# Interface mutations in a nanobody designed against a cupin domain

The surface that the nanobody covers on its target, a cupin type-2 domain-containing protein, is formed by several β-strands, their neighbouring loops, a short helix and the C-terminal tail. It mixes aromatic and methionine side chains with acidic and other polar groups. All structures and binding effects described here are model predictions, and experiments might show otherwise.

Target sequence: MPKKLSDFPVHLGRGGLAATLPAFTGEMQWYEEYERLYPDDGAEGRLVSLHTFSSPWTMWEMHPKGHELVFCISGDLVLIRELPDGTEQRVALTAGDYAINPPGVWHTADVEGEASVVFITAGEGTCHRQRIPSDV

Starting nanobody (VHH) sequence: QVQLQESGGGLVQAGGSLRLSCAGSGRTLGLLANAWFRQAPGKEREFVSSIFLKDGSTVYRDSVKGRFTIARDNAANAVYLQMNSLKPEDTAVYYCAAIAYFARGEYWGQGTQVTVSS

Backbone model:
Amino acid sequence: MPKKLSDFPVHLGRGGLAATLPAFTGEMQWYEEYERLYPDDGAEGRLVSLHTFSSPWTMWEMHPKGHELVFCISGDLVLIRELPDGTEQRVALTAGDYAINPPGVWHTADVEGEASVVFITAGEGTCHRQRIPSDV
Amino acid sequence: QVQLQESGGGLVQAGGSLRLSCAGSGRTLGLLANAWFRQAPGKEREFVSSIFLKDGSTVYRDSVKGRFTIARDNAANAVYLQMNSLKPEDTAVYYCAAIAYFARGEYWGQGTQVTVSS
């Protein structure tokens, strides 16, 4: 039976494993349960998810232990990265475009309409930081 | 489904104080953060303050630091914004938000008007 990726994310694990995960809630408890299911996969484990955005992100994210593929499947997304020197890199994505976030790179996004995006993330240890636009 | 309801807005003179409340219903305890945003007419919605649920840490927009205090009462499932030393530029509709992990869901209240007269 087919499943919607937006409802049931996928874990890609060692040995070519692909496994359907429980229904996505976005809560910390969901991520804690996911981490318990595949503890030995480490950085080889990747979370495949699909999300739709209609407004700018309110948080920065950083994945310390692996790369993240950001694949725009519809609409327009501007991926925003904080470089080590503190400057911003803006990467415009439209349908069919992708970008790869290296480990340790803080990133956020702007969306002016709607964008649907597939993420493939090595997400262990992900950190969040409040996004505060510059006053000047 | 998370639902949020703000209260406590109103008209106040410059230098005065207000306390905003945000009552949550639904599944609010597993989220990343609660936050306050505001929007003045003709302007984009802007961040005011947030509190992270895991460790209680707080973040403030520079222009409100020292004047505004965010707090959460887990027993009441409520978030508060104490606003002191109010200025006319604080006039806006204030929105309560609940923010999911990984920027994968944001829940917003309907807003409460704050008007600061000179």
């Amino acid at each position: 039976m087919p499943k919607k990726l937006s409802d049931f994310p996928v874990h890609l694990g060692r040995g070519g494993l692909a496994a359907t995960l429980p229904a996505f809630t976005g809560e910390m408890q969901w991520y804690e349960e996911y981490e318990r299911l595949y503890p030995d996969d480490g950085a080889e484990g990747r979370l495949v998810s699909l999300h739709t955005f209609s407004s700018p992100w309110t948080m920065w994210e950083m994945h310390p232990k692996g790369h993240e593929l950001v694949f725009c499947i519809s609409g327009d997304l501007v991926l925003i990265r904080e470089l080590p020197d503190g400057t911003e890199q803006r990467v415009a994505l439209t349908a069919g475009d992708y970008a790869i976030n290296p480990p340790g790179v803080w990133h956020t996004a702007d969306v002016e309409g709607e964008a649907s995006v597939v993420f493939i993330t090595a997400g262990e240890g992900t950190c969040h930081r409040q996004r505060i636009p510059s006053d000047v | 489904q998370v639902q949020l309801q703000e209260s406590g807005g109103g008209l106040v003179q410059a230098g005065g104080s207000l306390r905003l409340s945000c009552a949550g219903s639904g599944r609010t305890l597993g989220l990343l953060a609660n936050a306050w945003f505001r929007q003045a007419p003709g302007k984009e919605r802007e961040f005011v303050s947030s509190i992270f649920l895991k460790d209680g840490s707080t973040v403030y927009r520079d222009s409100v630091k020292g004047r505004f205090t965010i707090a959460r009462d887990n027993a009441a499932n409520a978030v508060y914004l104490q606003m002191n030393s109010l200025k006319p530029e604080d006039t806006a509709v204030y929105y309560c938000a609940a923010i999911a992990y990984f920027a994968r869901g944001e829940y917003w209240g309907q807003g409460t008007q704050v008007t600061v007269s000179s």

Residues are numbered sequentially along each chain, not by an antibody scheme. Each mutant is made from and compared with the parent, meaning the best design up to that point.

## CDR2 and the target's C-terminal strand

Mutation of binder phenylalanine 52 to tyrosine, in CDR2, is predicted to destabilize the complex. Phe52 rests against target Met59 and Gln130, whereas tyrosine retains only Met59. The added hydroxyl may be hard to accommodate without moving the ring off the glutamine. The starting design remains the parent.

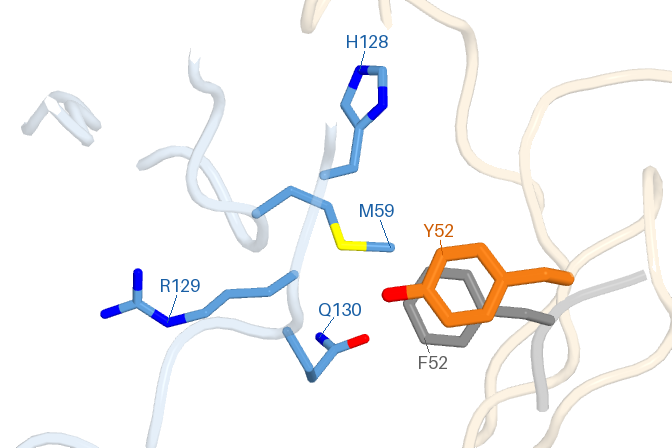
Binder phenylalanine 52 to tyrosine, with the old side chain in gray, the new one in orange, and target Met59, His128, Arg129 and Gln130 in blue. Dashes in these pictures mark polar contacts in a single prediction; only those that persist from model to model count as bonds in the text.

Combining serine 50 to phenylalanine in CDR2 with tyrosine 101 to valine in CDR3 gives a large predicted destabilization. In the parent, Ser50 hydrogen-bonds to target Gln130, and Tyr101 lies against target Met28 and His128. The mutant cannot be placed reliably on the target, so its contacts are unknown. Either replacing a small hydroxyl side chain with a bulky ring or losing the tyrosine's broad surface could be responsible, and neither mutation is kept.

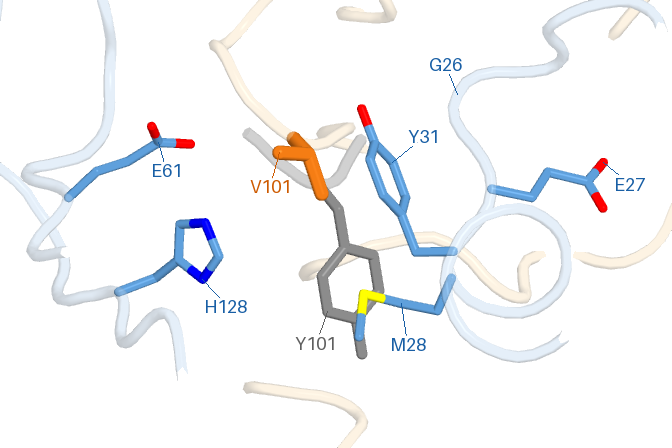
Binder tyrosine 101 to valine, shown with target residues including Met28, Tyr31 and His128.

## The CDR3 tip and the surrounding helix, strands and loop

The mutation of phenylalanine 102 to glycine is predicted to stabilize the complex. Phe102 contacts target Tyr31, Glu61, His63, Thr126 and His128, with a backbone hydrogen bond to His128, while glycine only grazes Met59 and His128. Binder Ala103 also loses its backbone hydrogen bond to target Glu61, and framework Glu46 approaches the like charge of target Asp135. In return, binder Ala100 and Ala103 reach target Glu27 and Phe53, respectively.

These contacts alone do not explain the gain. One possibility is that removing the ring and freeing the backbone lets the loop settle with less strain. This mutant becomes the parent.

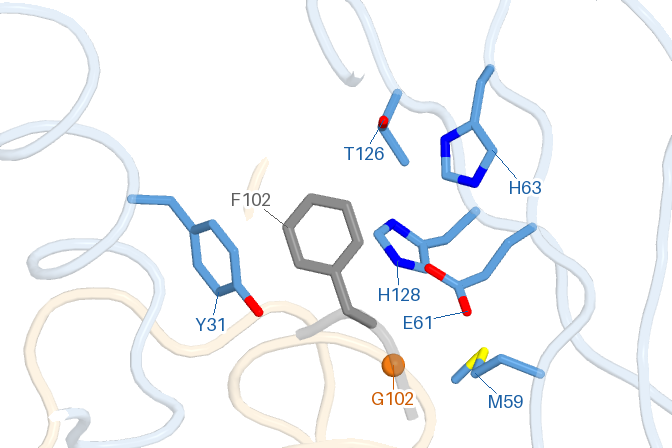
Binder phenylalanine 102 to glycine, among target Tyr31, Met59, Glu61, His63, Thr126 and His128.

A mutant carrying alanine 100 to leucine and tyrosine 101 to arginine is predicted to destabilize the complex strongly. The parent's Ala100 touches target Glu27, and its Tyr101 now sits among target Met28, Tyr31, Thr126 and His128. No dependable binding geometry emerges for the mutant. Leucine may crowd the target loop, or a flexible, charged arginine may be a poor substitute for the ring. The parent is unchanged.

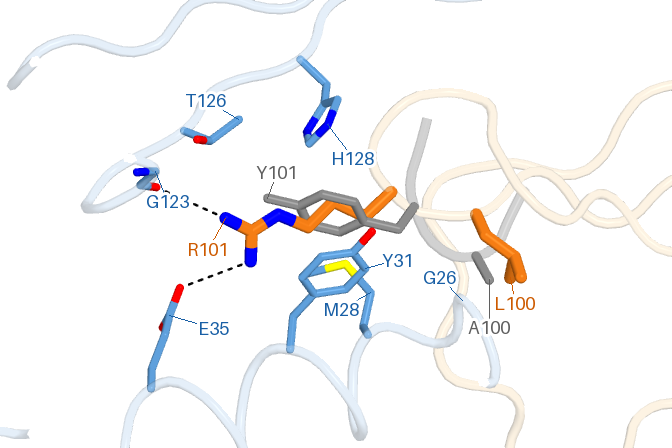
Binder alanine 100 to leucine and tyrosine 101 to arginine, with target residues including Gly26, Met28, Tyr31 and His128.

Changing tyrosine 101 to phenylalanine together with arginine 104 to tyrosine brings a severe predicted destabilization. In the parent, Arg104 runs alongside target His51, Phe53 and Phe119 and forms salt bridges with Glu61 and Glu68. Its long, positively charged side chain suits a site that is both aromatic and acidic. Tyrosine cannot supply that charge, whereas position 101 loses only a hydroxyl. The arginine is therefore the likelier loss, although the mutations are not separated and the mutant's placement is uncertain. Both are discarded.

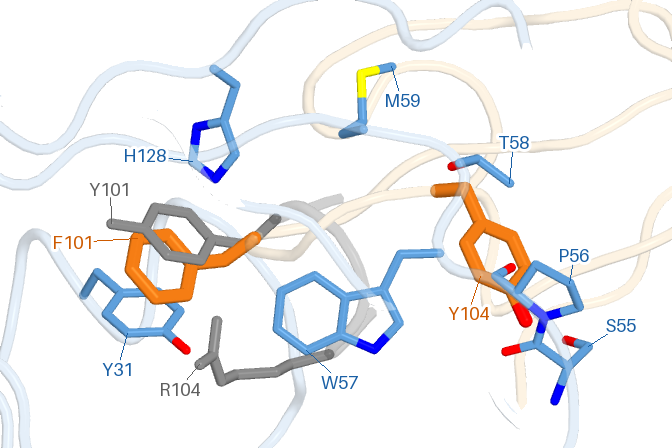
Binder arginine 104 to tyrosine and tyrosine 101 to phenylalanine, superimposed on the parent's pose, with target residues including Tyr31, Trp57, Met59 and His128.

Together, alanine 100 to serine and glycine 105 to leucine are predicted to stabilize the complex substantially. Position 100 moves its contact from target Glu27 to Gly26, and Leu105 meets target Phe24, where glycine had only brushed Gly26. Binder Tyr101 gains a backbone-to-backbone hydrogen bond with target Gly26, and binder Gly102 gains a backbone hydrogen bond to target His128. Meanwhile, Tyr101 leaves His128, and binder Ala103 trades target Phe53 and Trp57 for Met59.

A hydrophobic contact with the phenylalanine ring and better backbone pairing plausibly account for the improvement, but neither mutation can be credited alone. Both are carried into the new parent.

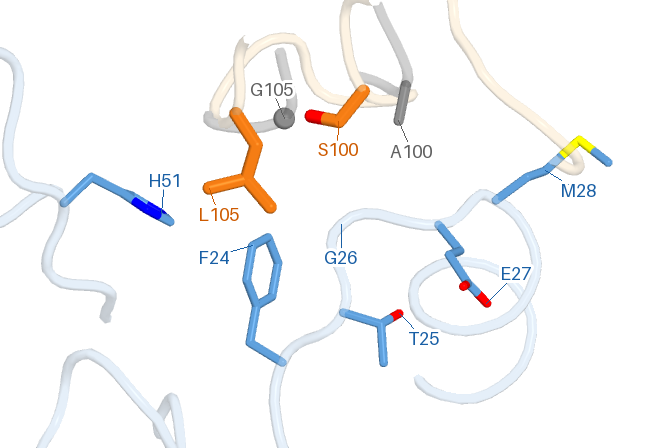
Binder alanine 100 to serine and glycine 105 to leucine, beside target Phe24 through Met28 and His51.

## The CDR3 flanks and CDR2 around target Thr58 and Met59

Mutation of isoleucine 99 to phenylalanine, in CDR3, is predicted to destabilize the complex markedly. Ile99 contacts target Met59, and phenylalanine touches Thr58 as well. However, binder Glu106 loses its hydrogen bond to the Thr58 backbone, and both it and framework Trp108 lose their packing against that residue. The larger ring appears to gain its contact by displacing its neighbours, and isoleucine is retained.

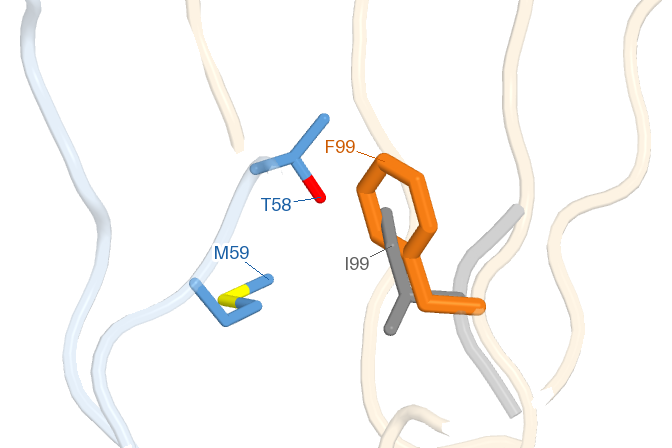
Binder isoleucine 99 to phenylalanine, next to target Thr58 and Met59.

For phenylalanine 52 to isoleucine paired with glutamate 106 to aspartate, the prediction is a much less stable complex. Glu106 hydrogen-bonds to the backbone and side chain of target Thr58, while aspartate makes only a glancing contact with Ser55. Ile52 keeps target Met59 and Gln130 but lacks the Arg129 contact that phenylalanine makes in this parent. The whole nanobody shifts, taking framework Phe47 from target Gln130 and Ile132 to Pro133. Aspartate preserves the charge but is probably too short to reach Thr58, though the change in CDR2 may also contribute. The parent stands.

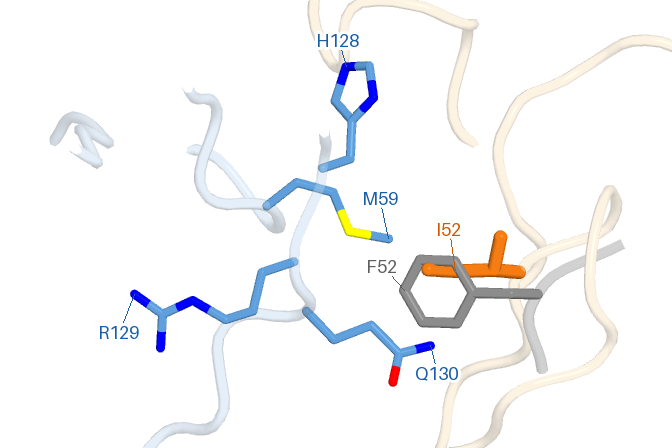
Binder phenylalanine 52 to isoleucine, with target Met59, His128, Arg129 and Gln130.

## CDR1 and position 101 at the target helix

Arginine 27 to histidine in CDR1, combined with tyrosine 101 to glutamate, is predicted to destabilize the complex greatly. Binder Arg27 forms a salt bridge with target Glu27, whereas the shorter, mostly neutral histidine finds no lasting partner. Glu101 touches target Tyr31 and His128 but lacks the tyrosine's Met28 contact and Gly26 hydrogen bond. Binder Phe52 also loses target Arg129 and Gln130. A new contact between binder Leu31 and target Glu27 apparently cannot offset these losses, and the pair is dropped.

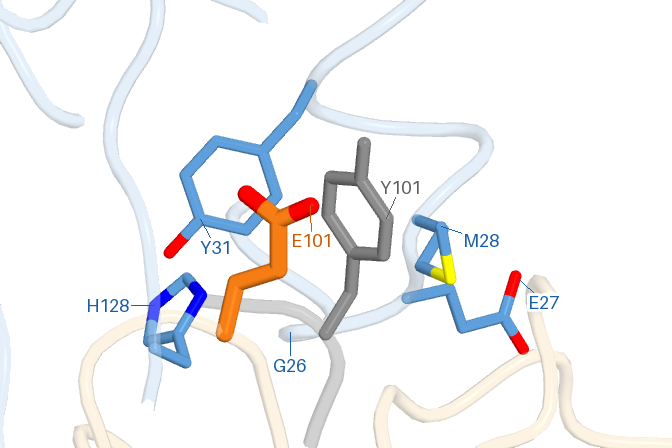
Binder tyrosine 101 to glutamate, near target Gly26, Glu27, Met28, Tyr31 and His128.

With tyrosine 101 to serine as the only mutation, the predicted destabilization is large. Serine still touches target Tyr31, but the Met28 contact and the backbone bond to Gly26 disappear, while binder Tyr107 gains a hydrogen bond to the backbone of target Thr25. A hydroxyl alone does not seem to replace the ring, which probably covers the helix and helps position the loop. Tyrosine stays in the parent.

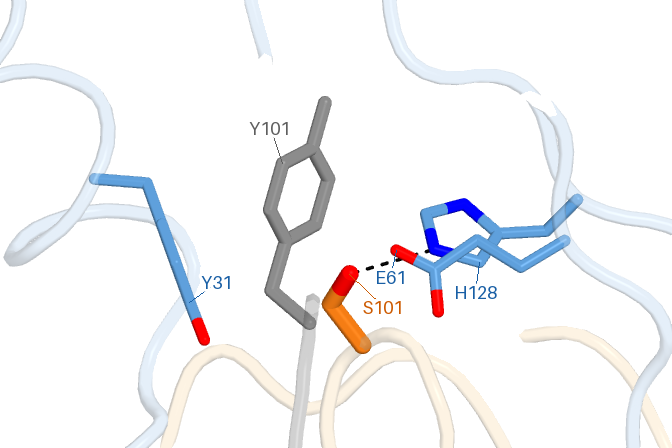
Binder tyrosine 101 to serine, with the parent superimposed on the mutant's pose and target Tyr31, Glu61 and His128 shown.

## CDR1 and the C-terminal side of CDR3

The combination of arginine 104 to lysine and glutamate 106 to tyrosine is predicted to destabilize the complex. Lysine keeps target His51, Phe119 and the Glu61 salt bridge, but loses Phe24 and the bridge to Glu68. Tyr106 preserves the hydrogen bonding to target Thr58 without the close packing, and framework Glu44 comes near the similarly charged target Glu112. Partial retention of the polar contacts may explain why the penalty is smaller than in earlier mutants involving these positions. Arginine's broad guanidinium group still seems better able to span the acidic site. Neither mutation is adopted.

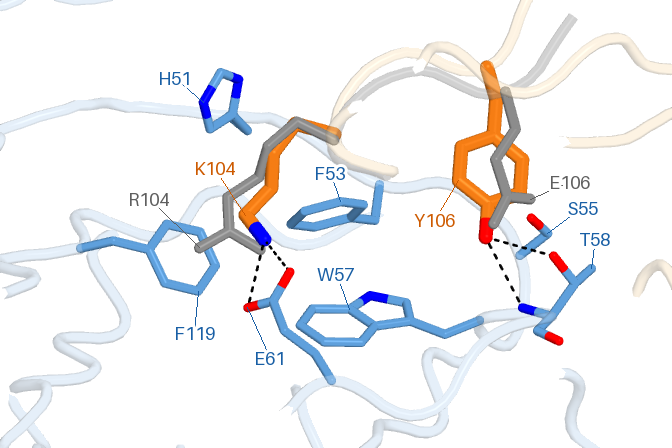
Binder arginine 104 to lysine and glutamate 106 to tyrosine, with target residues including His51, Thr58, Glu61 and Phe119.

Mutating threonine 28 to phenylalanine in CDR1 and leucine 105 to glycine lowers the predicted stability of the complex. Binder position 28 makes no persistent contact with the target as either residue. Glycine at 105 gives up target Phe24, and binder Trp108 loses target Thr58, although binder Leu31 and Leu53 pick up target Glu27 and Met28, respectively. The result supports a role for the leucine, but an indirect effect from CDR1 cannot be excluded. The parent is kept.

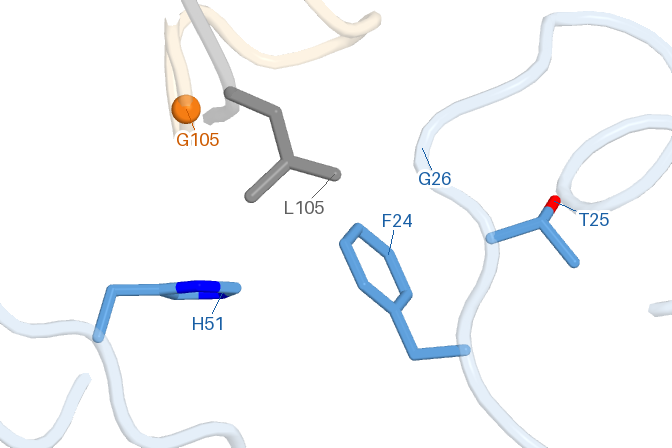
Binder leucine 105 to glycine, beside target Phe24, Thr25, Gly26 and His51.

When alanine 33 to glycine in CDR1 accompanies glutamate 106 to leucine, the complex is predicted to be strongly destabilized. Ala33 has only a marginal contact with target Met59 to lose. Leu106, whose side chain cannot form hydrogen bonds, merely skims target Ser55 and Thr58. The nanobody moves, separating binder Leu32 from target Met59 and binder Phe47 from target Gln130 and Ile132. A shift also occurs in the aspartate mutant, suggesting that hydrogen bonding to Thr58 helps set the orientation, although each mutant carries another mutation. This pair is not carried forward.

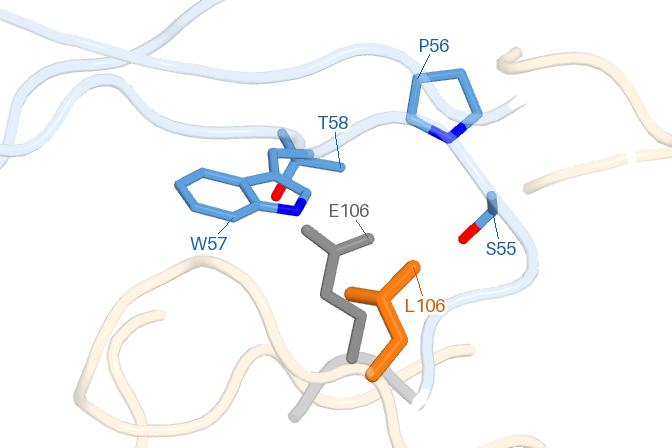
Binder glutamate 106 to leucine, along target Ser55, Pro56, Trp57 and Thr58.

## Aromatic positions facing the helix and the C-terminal strand

On its own, tyrosine 101 to glutamate is predicted to destabilize the complex severely. The backbone hydrogen bond to target Gly26 and the contact with Tyr31 survive, but the Met28 contact is lost. This mutation is thus enough to cause a large penalty without any change at binder Arg27. Serine also loses Met28, which points to nonpolar coverage of that methionine as an important role of the ring, and a charge here may add a desolvation cost. The parent keeps Tyr101.

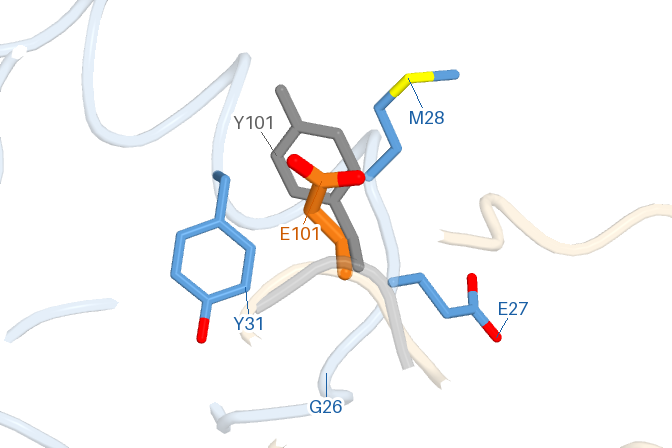
Binder tyrosine 101 to glutamate, facing target Gly26, Glu27, Met28 and Tyr31.

In CDR2, serine 50 to alanine with phenylalanine 52 to tryptophan is predicted to destabilize the complex. Tryptophan retains target Met59, Arg129 and Gln130 and adds His128. Alanine, however, forfeits the hydrogen bond to Gln130, and binder Val59 loses contact with the same residue. The extra aromatic surface may not repay the looser hold on the glutamine, or the larger ring may itself disturb the fit. Neither mutation is retained.

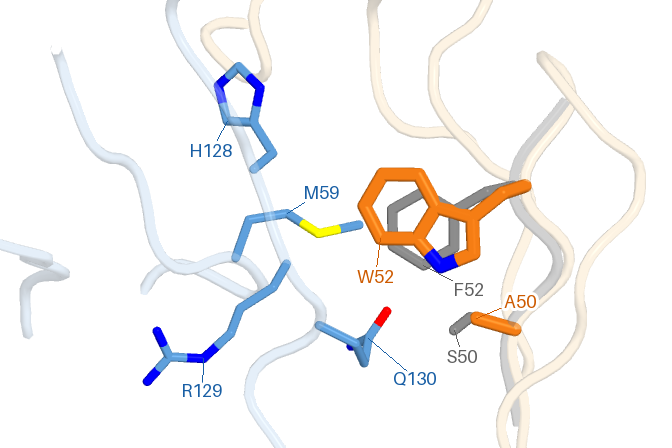
Binder serine 50 to alanine and phenylalanine 52 to tryptophan, with target Met59, His128, Arg129 and Gln130.

## The complete interface

The best design carries alanine 100 to serine, phenylalanine 102 to glycine and glycine 105 to leucine, all in CDR3. It is predicted to form a far more stable complex than the starting nanobody, and its interface is modelled with confidence.

Final nanobody sequence: QVQLQESGGGLVQAGGSLRLSCAGSGRTLGLLANAWFRQAPGKEREFVSSIFLKDGSTVYRDSVKGRFTIARDNAANAVYLQMNSLKPEDTAVYYCAAISYGARLEYWGQGTQVTVSS

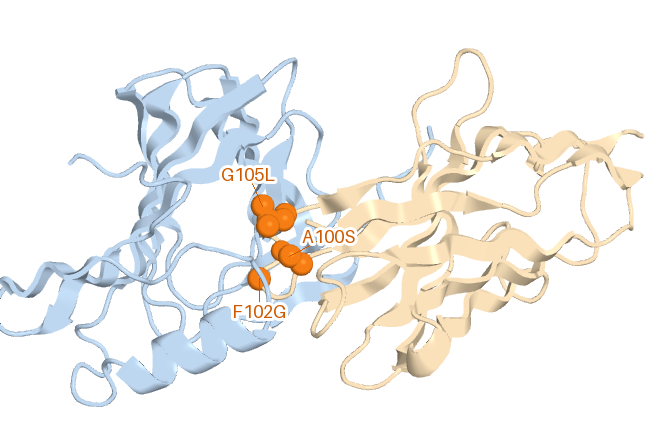
The final complex, with the target in pale blue, the binder in pale orange and the side chains that differ from the starting design as orange spheres.

The predictions favor a CDR3 that presents an aromatic ring at 101 to target Met28 and Tyr31, an arginine at 104 to the acidic site at Glu61 and Glu68, and a side chain at 106 that can reach and hydrogen-bond to Thr58, as glutamate does. Between these anchors, they favor glycine over phenylalanine at 102, and the pairing of a small serine at 100 with a hydrophobic leucine at 105 against target Gly26 and Phe24.

Outside CDR3, the favored arrangement keeps a small hydrogen-bonding residue at 50 and phenylalanine at 52, both facing target Gln130. Framework Phe37, Phe47 and Trp108 add packing, and binder Arg27 and Arg61 pair with target Glu27 and Asp135, although none of these supporting contacts is tested in isolation. The predictions argue against larger rings at 52, an aromatic residue at 99, small polar or charged residues at 101, and combinations that weaken the salt bridges at 104 or remove the hydrogen bonds at 106.